Engineer: The target is a PemK/MazF family toxin of a type II toxin-antitoxin system, from the Bacteroidota/Chlorobiota group: MVKRGEIYYDLRYEYPTLGNVDDKLIIILNKIYLPTQDIIAVPVATAKTSRKYNHGCNQRVGIFYLEANKDFFTNNTCVQLFVLNSGKTITEEKFQEKLNSKTMISKGILKSETIIKLVKCITDLKDDIPEFLHPFLF

The starting nanobody, numbered sequentially along its chain, is: EVQLVESGGGLVQAGGSLGLSCSASGLTSELLRAGWYRQAPGKQREFVARIFVNGIIFYADTVKGRFTISRDNAKNTVYLQMNSLKPEDTAVYYCSSKYINDDYYWGQGTLVTVSS

Predicted starting complex, target first:
């Protein structure tokens, strides 16, 4: 059971390209919970130095930028929406396996106001997102 | 800001043992993982061992069965016990930590030299 805006720690996150594996915090983006549907999530990265991104949607680079302490994260954080362009998902079976083995850990949820802005940002990026994901995001 | 300080490096004979520690200080958020990496002269830094907040541990294949990572939460300290040391283990060993903000911090490194 996942909800849009939930934050998980994935101990073995796989980026869609190059096969890189790293531990990442991820944000769930699914609009509607359906028990058999794939999980759509994107990783976050923090910035220790000031970056020249606007708070909120940065459409050209596919990043939703959260200023430190505006929500869950205490540092400036890039939500990497450009990962959606790959069509990457996590099957419900795989997500449950990671939960059971404790290689996926629930950490929290974004504030409702942040989720609203995040959804608008994803909508602005719709043309870059594979169409087969659209029924689960919009 | 978090500072990581390694200690315990030195010269040891092949077949011997050495314990490394890494102490964290400063203002910290929730620790997500801590680990050890090493870099031999002329080589890229390589993963050695990693311990996650929930106690799950990974080792590089080259050290499995010989090295043990552990953590003392009360002391904000991570340990690497190295047994059955080989000359190939000679390297600068670096402590690394990741916190809830997805930040990486690195120590300055401690030299381990294993003589044949």
């Amino acid at each position: 059971m996942v909800k849009r805006g939930e934050i998980y720690y994935d101990l073995r996150y796989e980026y869609p390209t190059l096969g890189n594996v790293d531990d990442k915090l991820i944000i769930i983006l699914n609009k509607i919970y359906l028990p058999t549907q794939d999980i759509i999530a994107v990783p976050v990265a923090t910035a220790k130095t000031s970056r020249k991104y606007n708070h909120g949607c940065n459409q050209r680079v596919g990043i939703f930028y959260l200023e430190a302490n505006k929500d869950f994260f205490t540092n400036n954080t890039c939500v990497q929406l450009f990962v959606l362009n790959s069509g990457k998902t996590i099957t419900e079976e795989k997500f449950q396996e990671k939960l059971n083995s404790k290689t996926m850990i629930s950490k929290g949820i974004l504030k409702s106001e942040t989720i609203i802005k995040l959804v608008k940002c994803i909508t602005d990026l719709k043309d870059d997102i594979p169409e087969f994901l659209h029924p689960f995001l919009f | 800001e978090v500072q990581l300080v390694e200690s315990g490096g030195g010269l040891v004979q092949a077949g011997g043992s050495l314990g490394l520690s890494c102490s964290a200080s400063g203002l910290t958020s929730e620790l997500l993982r801590a680990g050890w990496y090493r870099q031999a002269p002329g080589k890229q830094r390589e993963f050695v061992a990693r311990i996650f907040v929930n106690g799950i541990i990974f080792y590089a294949d080259t050290v499995k069965g010989r090295f043990t990572i552990s953590r003392d939460n009360a002391k904000n300290t991570v340990y690497l016990q190295m047994n059955s040391l080989k000359p190939e283990d000679t390297a600068v060993y670096y402590c690394s930590s990741k916190y809830i903000n997805d930040d990486y911090y690195w120590g300055q490194g401690t030299l381990v030299t294993v003589s044949s």

What is the site like?

Analyst: The target offers hydrophobic Tyr9, Leu11, Leu25 and Phe72, acidic Asp22 and Asp23, and polar Thr46, Lys48, Thr74 and Asn75. The binder meets it with CDR1 (around position 30), CDR2 (the fifties) and CDR3 (around 100). All structures and binding effects here are computed, and none is measured.

Engineer: What do R33H, F52M, N54Y and I56D do?

Analyst: They are predicted to diminish binding sharply, and no reliable pose emerges. Originally, binder Arg33 forms a salt bridge with target Asp23, Phe52 rests on target Tyr9, Leu11 and Asp23, and Asn54 and Ile56 meet target Lys102. Losing positive charge and putting an acid beside target Leu11 could both hurt.

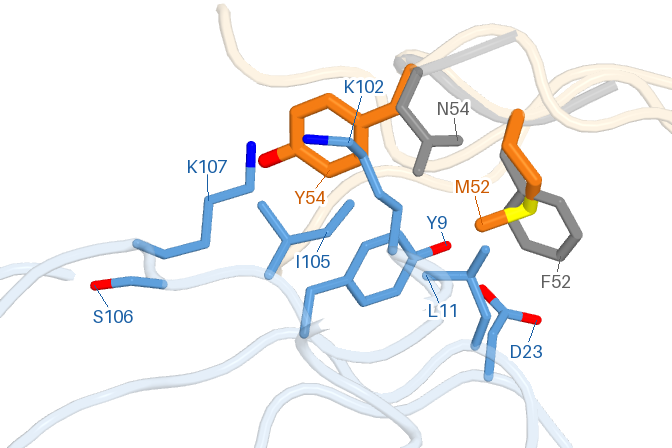
F52M and N54Y, overlaid on the earlier pose near target Tyr9, Leu11 and Lys102, with old side chains gray, new ones orange and target residues blue. These views use one predicted model apiece and draw its polar contacts as dashes; the text goes by what most predictions agree on, which may be fewer bonds.

Engineer: And S29K with I100L?

Analyst: Predicted binding is essentially unchanged, so the starting design stays. Binder position 29, previously without a steady partner, hydrogen-bonds to target Asn75. Leu100 keeps isoleucine's packing on target Leu25 and Phe72 but loses Lys107, so gain and loss may cancel.

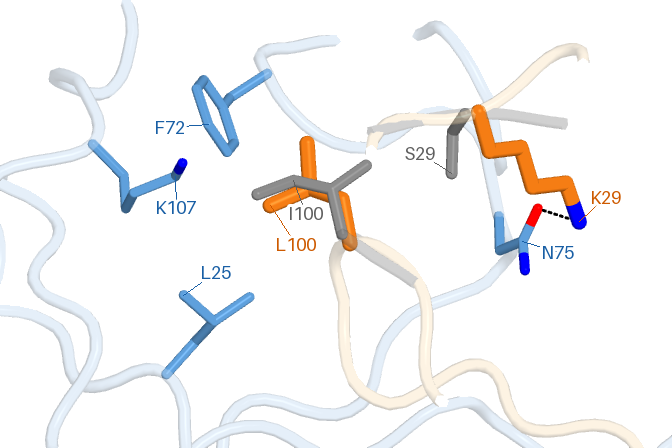
I100L and S29K with target Leu25, Phe72, Asn75 and Lys107.

Engineer: How about I56V and D103G?

Analyst: The pair is predicted to destabilize the complex. The shorter Val56 keeps target Leu11 but loses Lys102. Gly103 trades aspartate's contacts with target Lys48 and Asn75 for a backbone hydrogen bond to Thr46, perhaps also loosening CDR3.

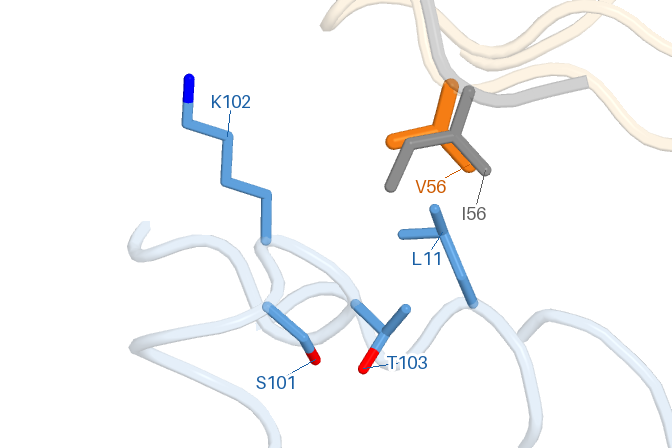
I56V beside target Leu11 and Lys102.

Engineer: What about K98H and D102Y?

Analyst: These are predicted to diminish binding greatly, leaving the pose uncertain. Binder Lys98 pairs with target Asp23, and binder Asp102 with target Lys24. Mostly neutral histidine and uncharged tyrosine probably cannot replace those salt bridges.

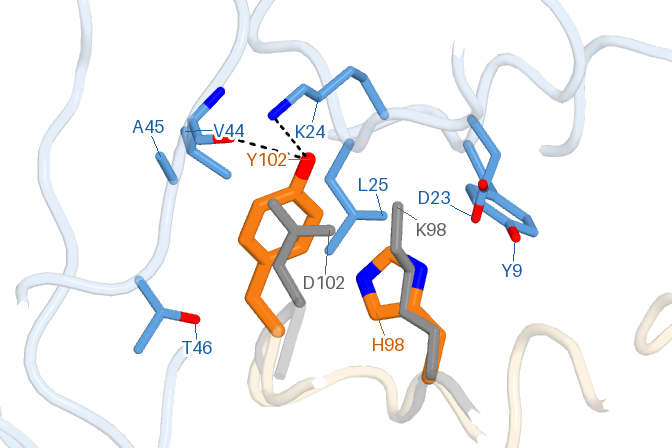
D102Y and K98H near target Asp23, Lys24 and Thr46.

Engineer: Suppose S29K and I100L come with L32V and N101D?

Analyst: That is predicted to boost binding, and it becomes the best design so far. Lys29 hydrogen-bonds to target Thr74, and Leu100 adds target Tyr9 to isoleucine's partners. Val32 keeps target Tyr9 but loses Leu25, while Asp101 retains asparagine's contacts with target Thr46, Thr74 and Asn75. Some contacts disappear elsewhere, including binder Glu30's salt bridge to target Lys107. Since S29K with I100L is neutral, the other edits probably matter, though neither is isolated.

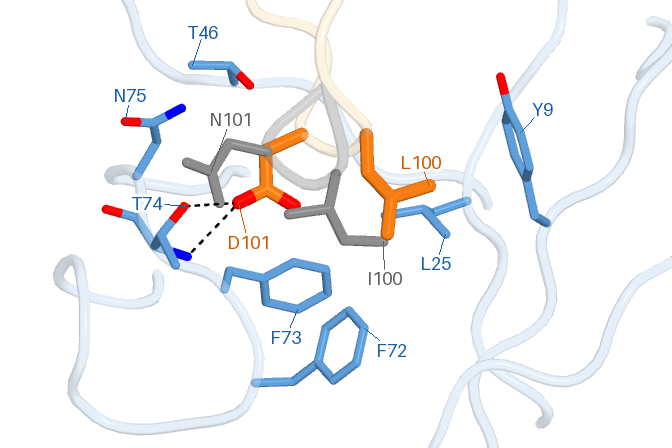
N101D and I100L among target Tyr9, Leu25, Thr46 and Thr74.

Engineer: From there, what do L100F and D102N do?

Analyst: They are predicted to destabilize the complex severely. Of leucine's four target partners, Phe100 keeps only Phe72. Asn102 loses aspartate's salt bridge to target Lys24 and backbone bond to Lys48, and merely grazes the surface. Bulk and lost charge may both dislodge CDR3.

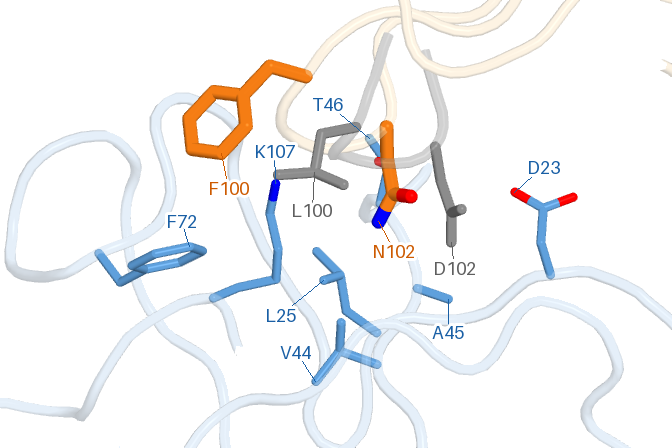
D102N and L100F near target Leu25, Thr46 and Phe72.

Engineer: And R33K, N54E, D101Y and D103W?

Analyst: Together they are predicted to diminish binding drastically, with no dependable pose. Binder Arg33 bridges target Asp22 and Asp23, which lysine may do less well, and Asn54 bonds to target Lys102's backbone. Large rings also replace two aspartates that engage target Thr74, Asn75 and Lys48, plausibly crowding that polar patch.

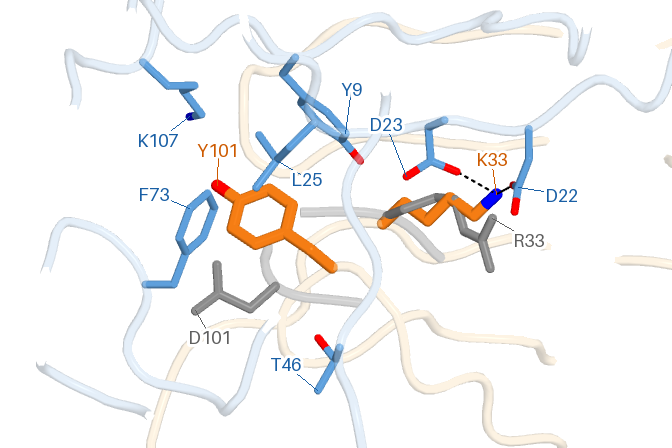
D101Y and R33K near target Asp22, Asp23 and Thr46.

Engineer: What happens with R50K, I56E, D102S and D103N?

Analyst: The set is predicted to destabilize the complex greatly, and the binder's placement is unclear. Binder Arg50 pairs with target Asp22, and Ile56 lies against target Leu11, an awkward neighbour for glutamate. Neutralizing positions 102 and 103 also removes the charges paired with target Lys24 and Lys48.

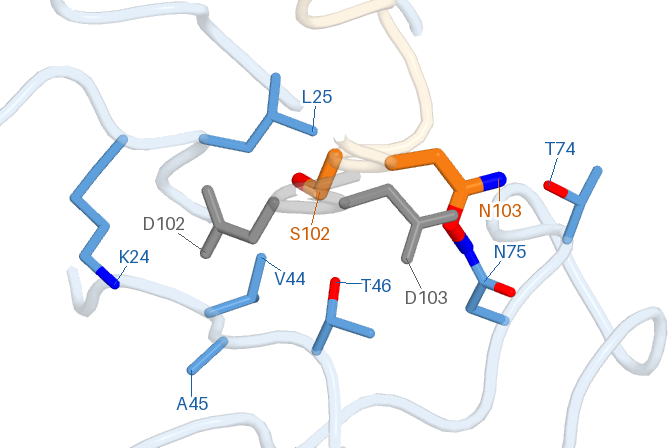
D102S and D103N near target Lys24, Thr46 and Asn75.

Engineer: How does L100F fare with D101N?

Analyst: It is predicted to diminish binding. Phe100 keeps target Tyr9, Leu25 and Lys107 but loses Phe72. Asn101 bonds to target Thr46 and Thr77, giving up aspartate's Thr74 and Asn75. The larger ring may shift the loop, or the lost charge may matter.

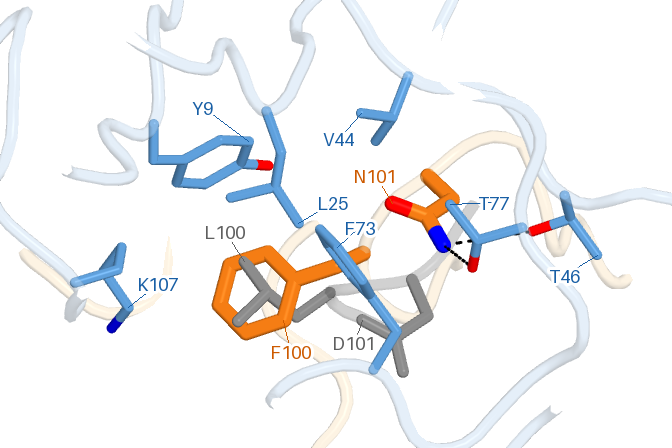
D101N and L100F near target Tyr9, Leu25, Thr46 and Thr77.

Engineer: What of R33E, R50F, F52A and K98G?

Analyst: This design is predicted to destabilize the complex profoundly and has no trustworthy pose. It removes three positive side chains facing target Asp22 and Asp23, and Glu33 likely repels those acids. Ala52 also lacks the ring that covers target Tyr9 and Leu11.

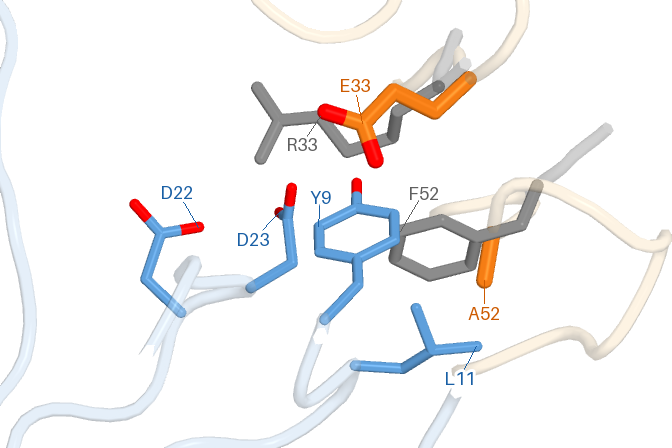
R33E and F52A, overlaid on the earlier pose near target Tyr9, Leu11, Asp22 and Asp23.

Engineer: And V53D with K98R?

Analyst: These edits are predicted to stabilize the complex, and both are carried forward. Binder position 53 has no steady target contact before or after. Arg98 keeps lysine's salt bridge and backbone hydrogen bond to target Asp23, where its broader charged group may fit better. Binder Asp101 gains a backbone bond to target Asn75, but Asp102 loses target Lys24 and Asp103 its bond to Asn75, so the contacts don't clearly explain the gain.

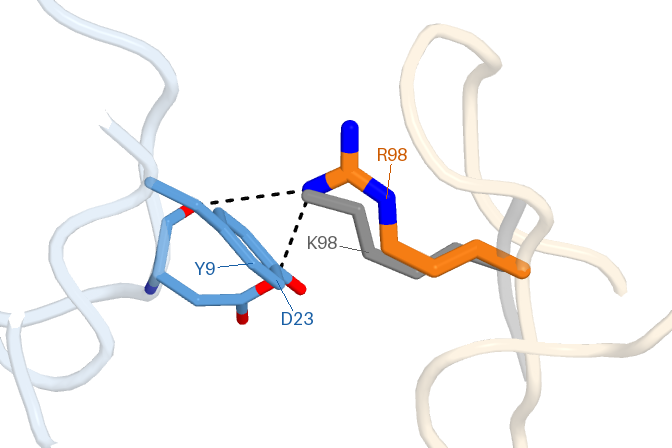
K98R beside target Tyr9 and Asp23.

Engineer: What if I56V is paired with Y104D?

Analyst: That pairing is predicted to boost binding, making it the best design so far. Val56 keeps target Leu11 and adds Lys102. Asp104 drops tyrosine's hydrogen bonds to target Asp22 and Asp23 with no replacement, while binder Asp103 settles against target Thr46. The cause is unclear, but I56V also appears in a weaker design, so its partner edit or background seems to matter.

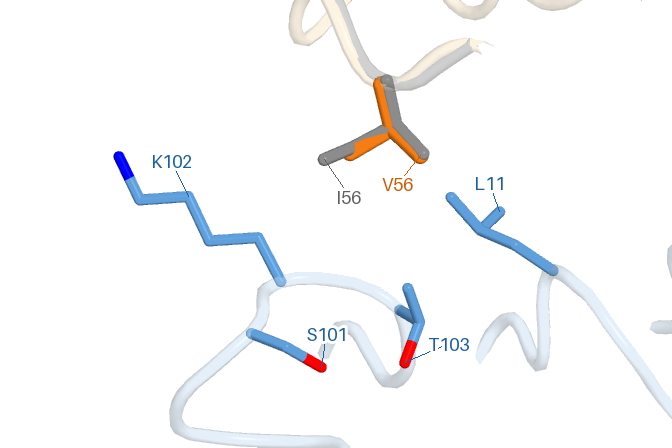
I56V with target Leu11, Lys102 and Thr103.

Engineer: How about L100F with D102G?

Analyst: They are predicted to diminish binding steeply. Phe100 retains all of leucine's target partners, but Gly102 loses aspartate's salt bridge, now to target Lys48, and only brushes Asn75. Binder Asp103 and Tyr105 lose contacts too. That points toward D102G, although every design with Phe100 is predicted to fare worse.

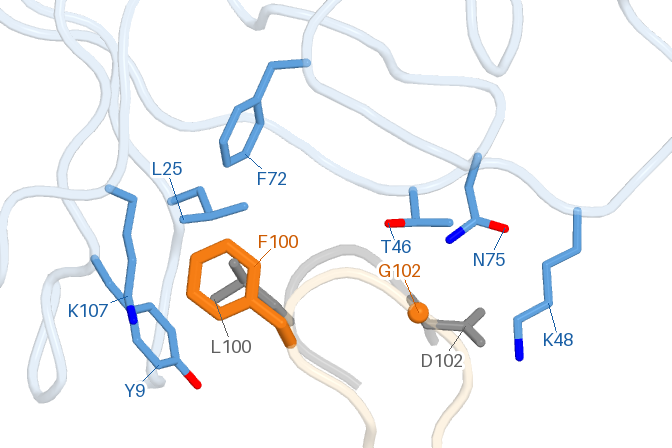
L100F and D102G near target Leu25, Lys48, Phe72 and Asn75.

Engineer: What do F52S and N54Y do?

Analyst: Both together are predicted to destabilize the complex badly, with no convincing pose. Serine is probably too small and polar to replace binder Phe52 on target Tyr9 and Leu11. Tyrosine may be too bulky to copy binder Asn54's bond to target Lys102's backbone.

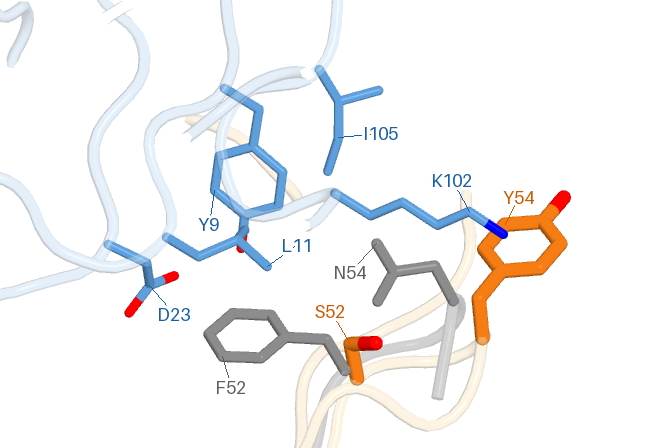
N54Y and F52S, overlaid on the earlier pose near target Tyr9, Leu11 and Lys102.

Engineer: And L100S with Y105N?

Analyst: This pair is predicted to diminish binding substantially. Ser100 touches only target Tyr9, abandoning Leu25, Phe72 and Lys107, and Asn105 loses tyrosine's hydrogen bond to target Lys48. Both side chains seem too short, and a new salt bridge from binder Arg98 to target Asp22 does not compensate.

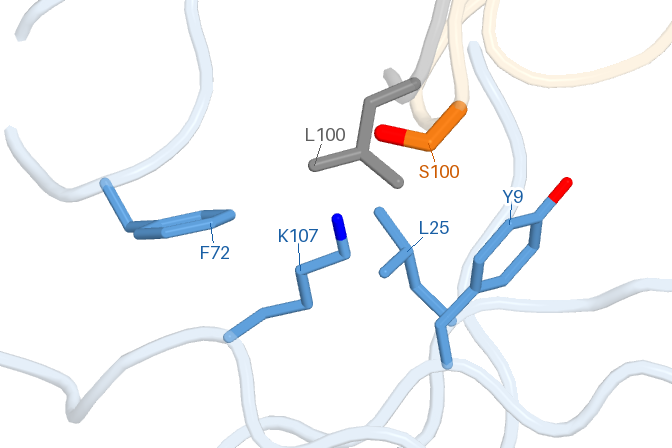
L100S near target Tyr9, Leu25, Phe72 and Lys107.

Engineer: Which design is best overall?

Analyst: The one carrying S29K, L32V, V53D, I56V, K98R, I100L, N101D and Y104D is predicted to bind far better than the start, with a confidently modelled interface. Its sequence is: EVQLVESGGGLVQAGGSLGLSCSASGLTKELVRAGWYRQAPGKQREFVARIFDNGVIFYADTVKGRFTISRDNAKNTVYLQMNSLKPEDTAVYYCSSRYLDDDDYWGQGTLVTVSS

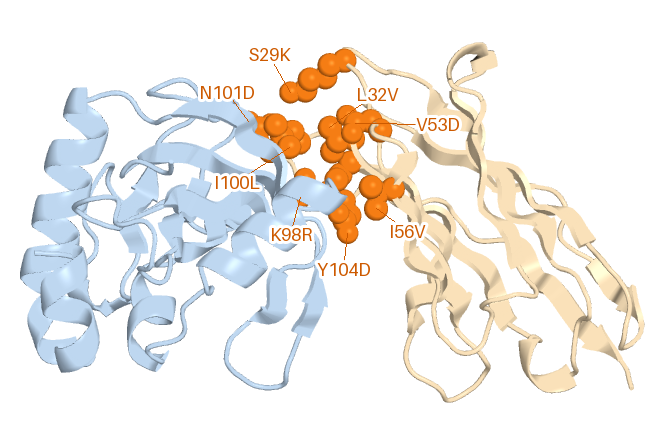
The final complex, with the target pale blue, the binder pale orange and side chains that differ from the start as orange spheres.

Engineer: What does this target want from a binder?

Analyst: The predictions favor arginines at binder positions 33, 50 and 98, facing target Asp22 and Asp23. They favor hydrophobic cover, with Phe52 on target Tyr9 and Leu11, Val56 on Leu11, and Leu100 on Tyr9, Leu25 and Phe72. Aspartates at 101 to 103 suit the polar patch of target Thr46, Lys48, Thr74 and Asn75, supported by binder Lys29 and Tyr105, while binder Asn54 bonds to target Lys102's backbone.

Since the edits come in groups, individual blame is inferred. Still, the predictions argue against removing those charges, replacing Phe52, putting an acid at 56, using phenylalanine or serine at 100, or placing bulky rings at 54 or 101 to 103.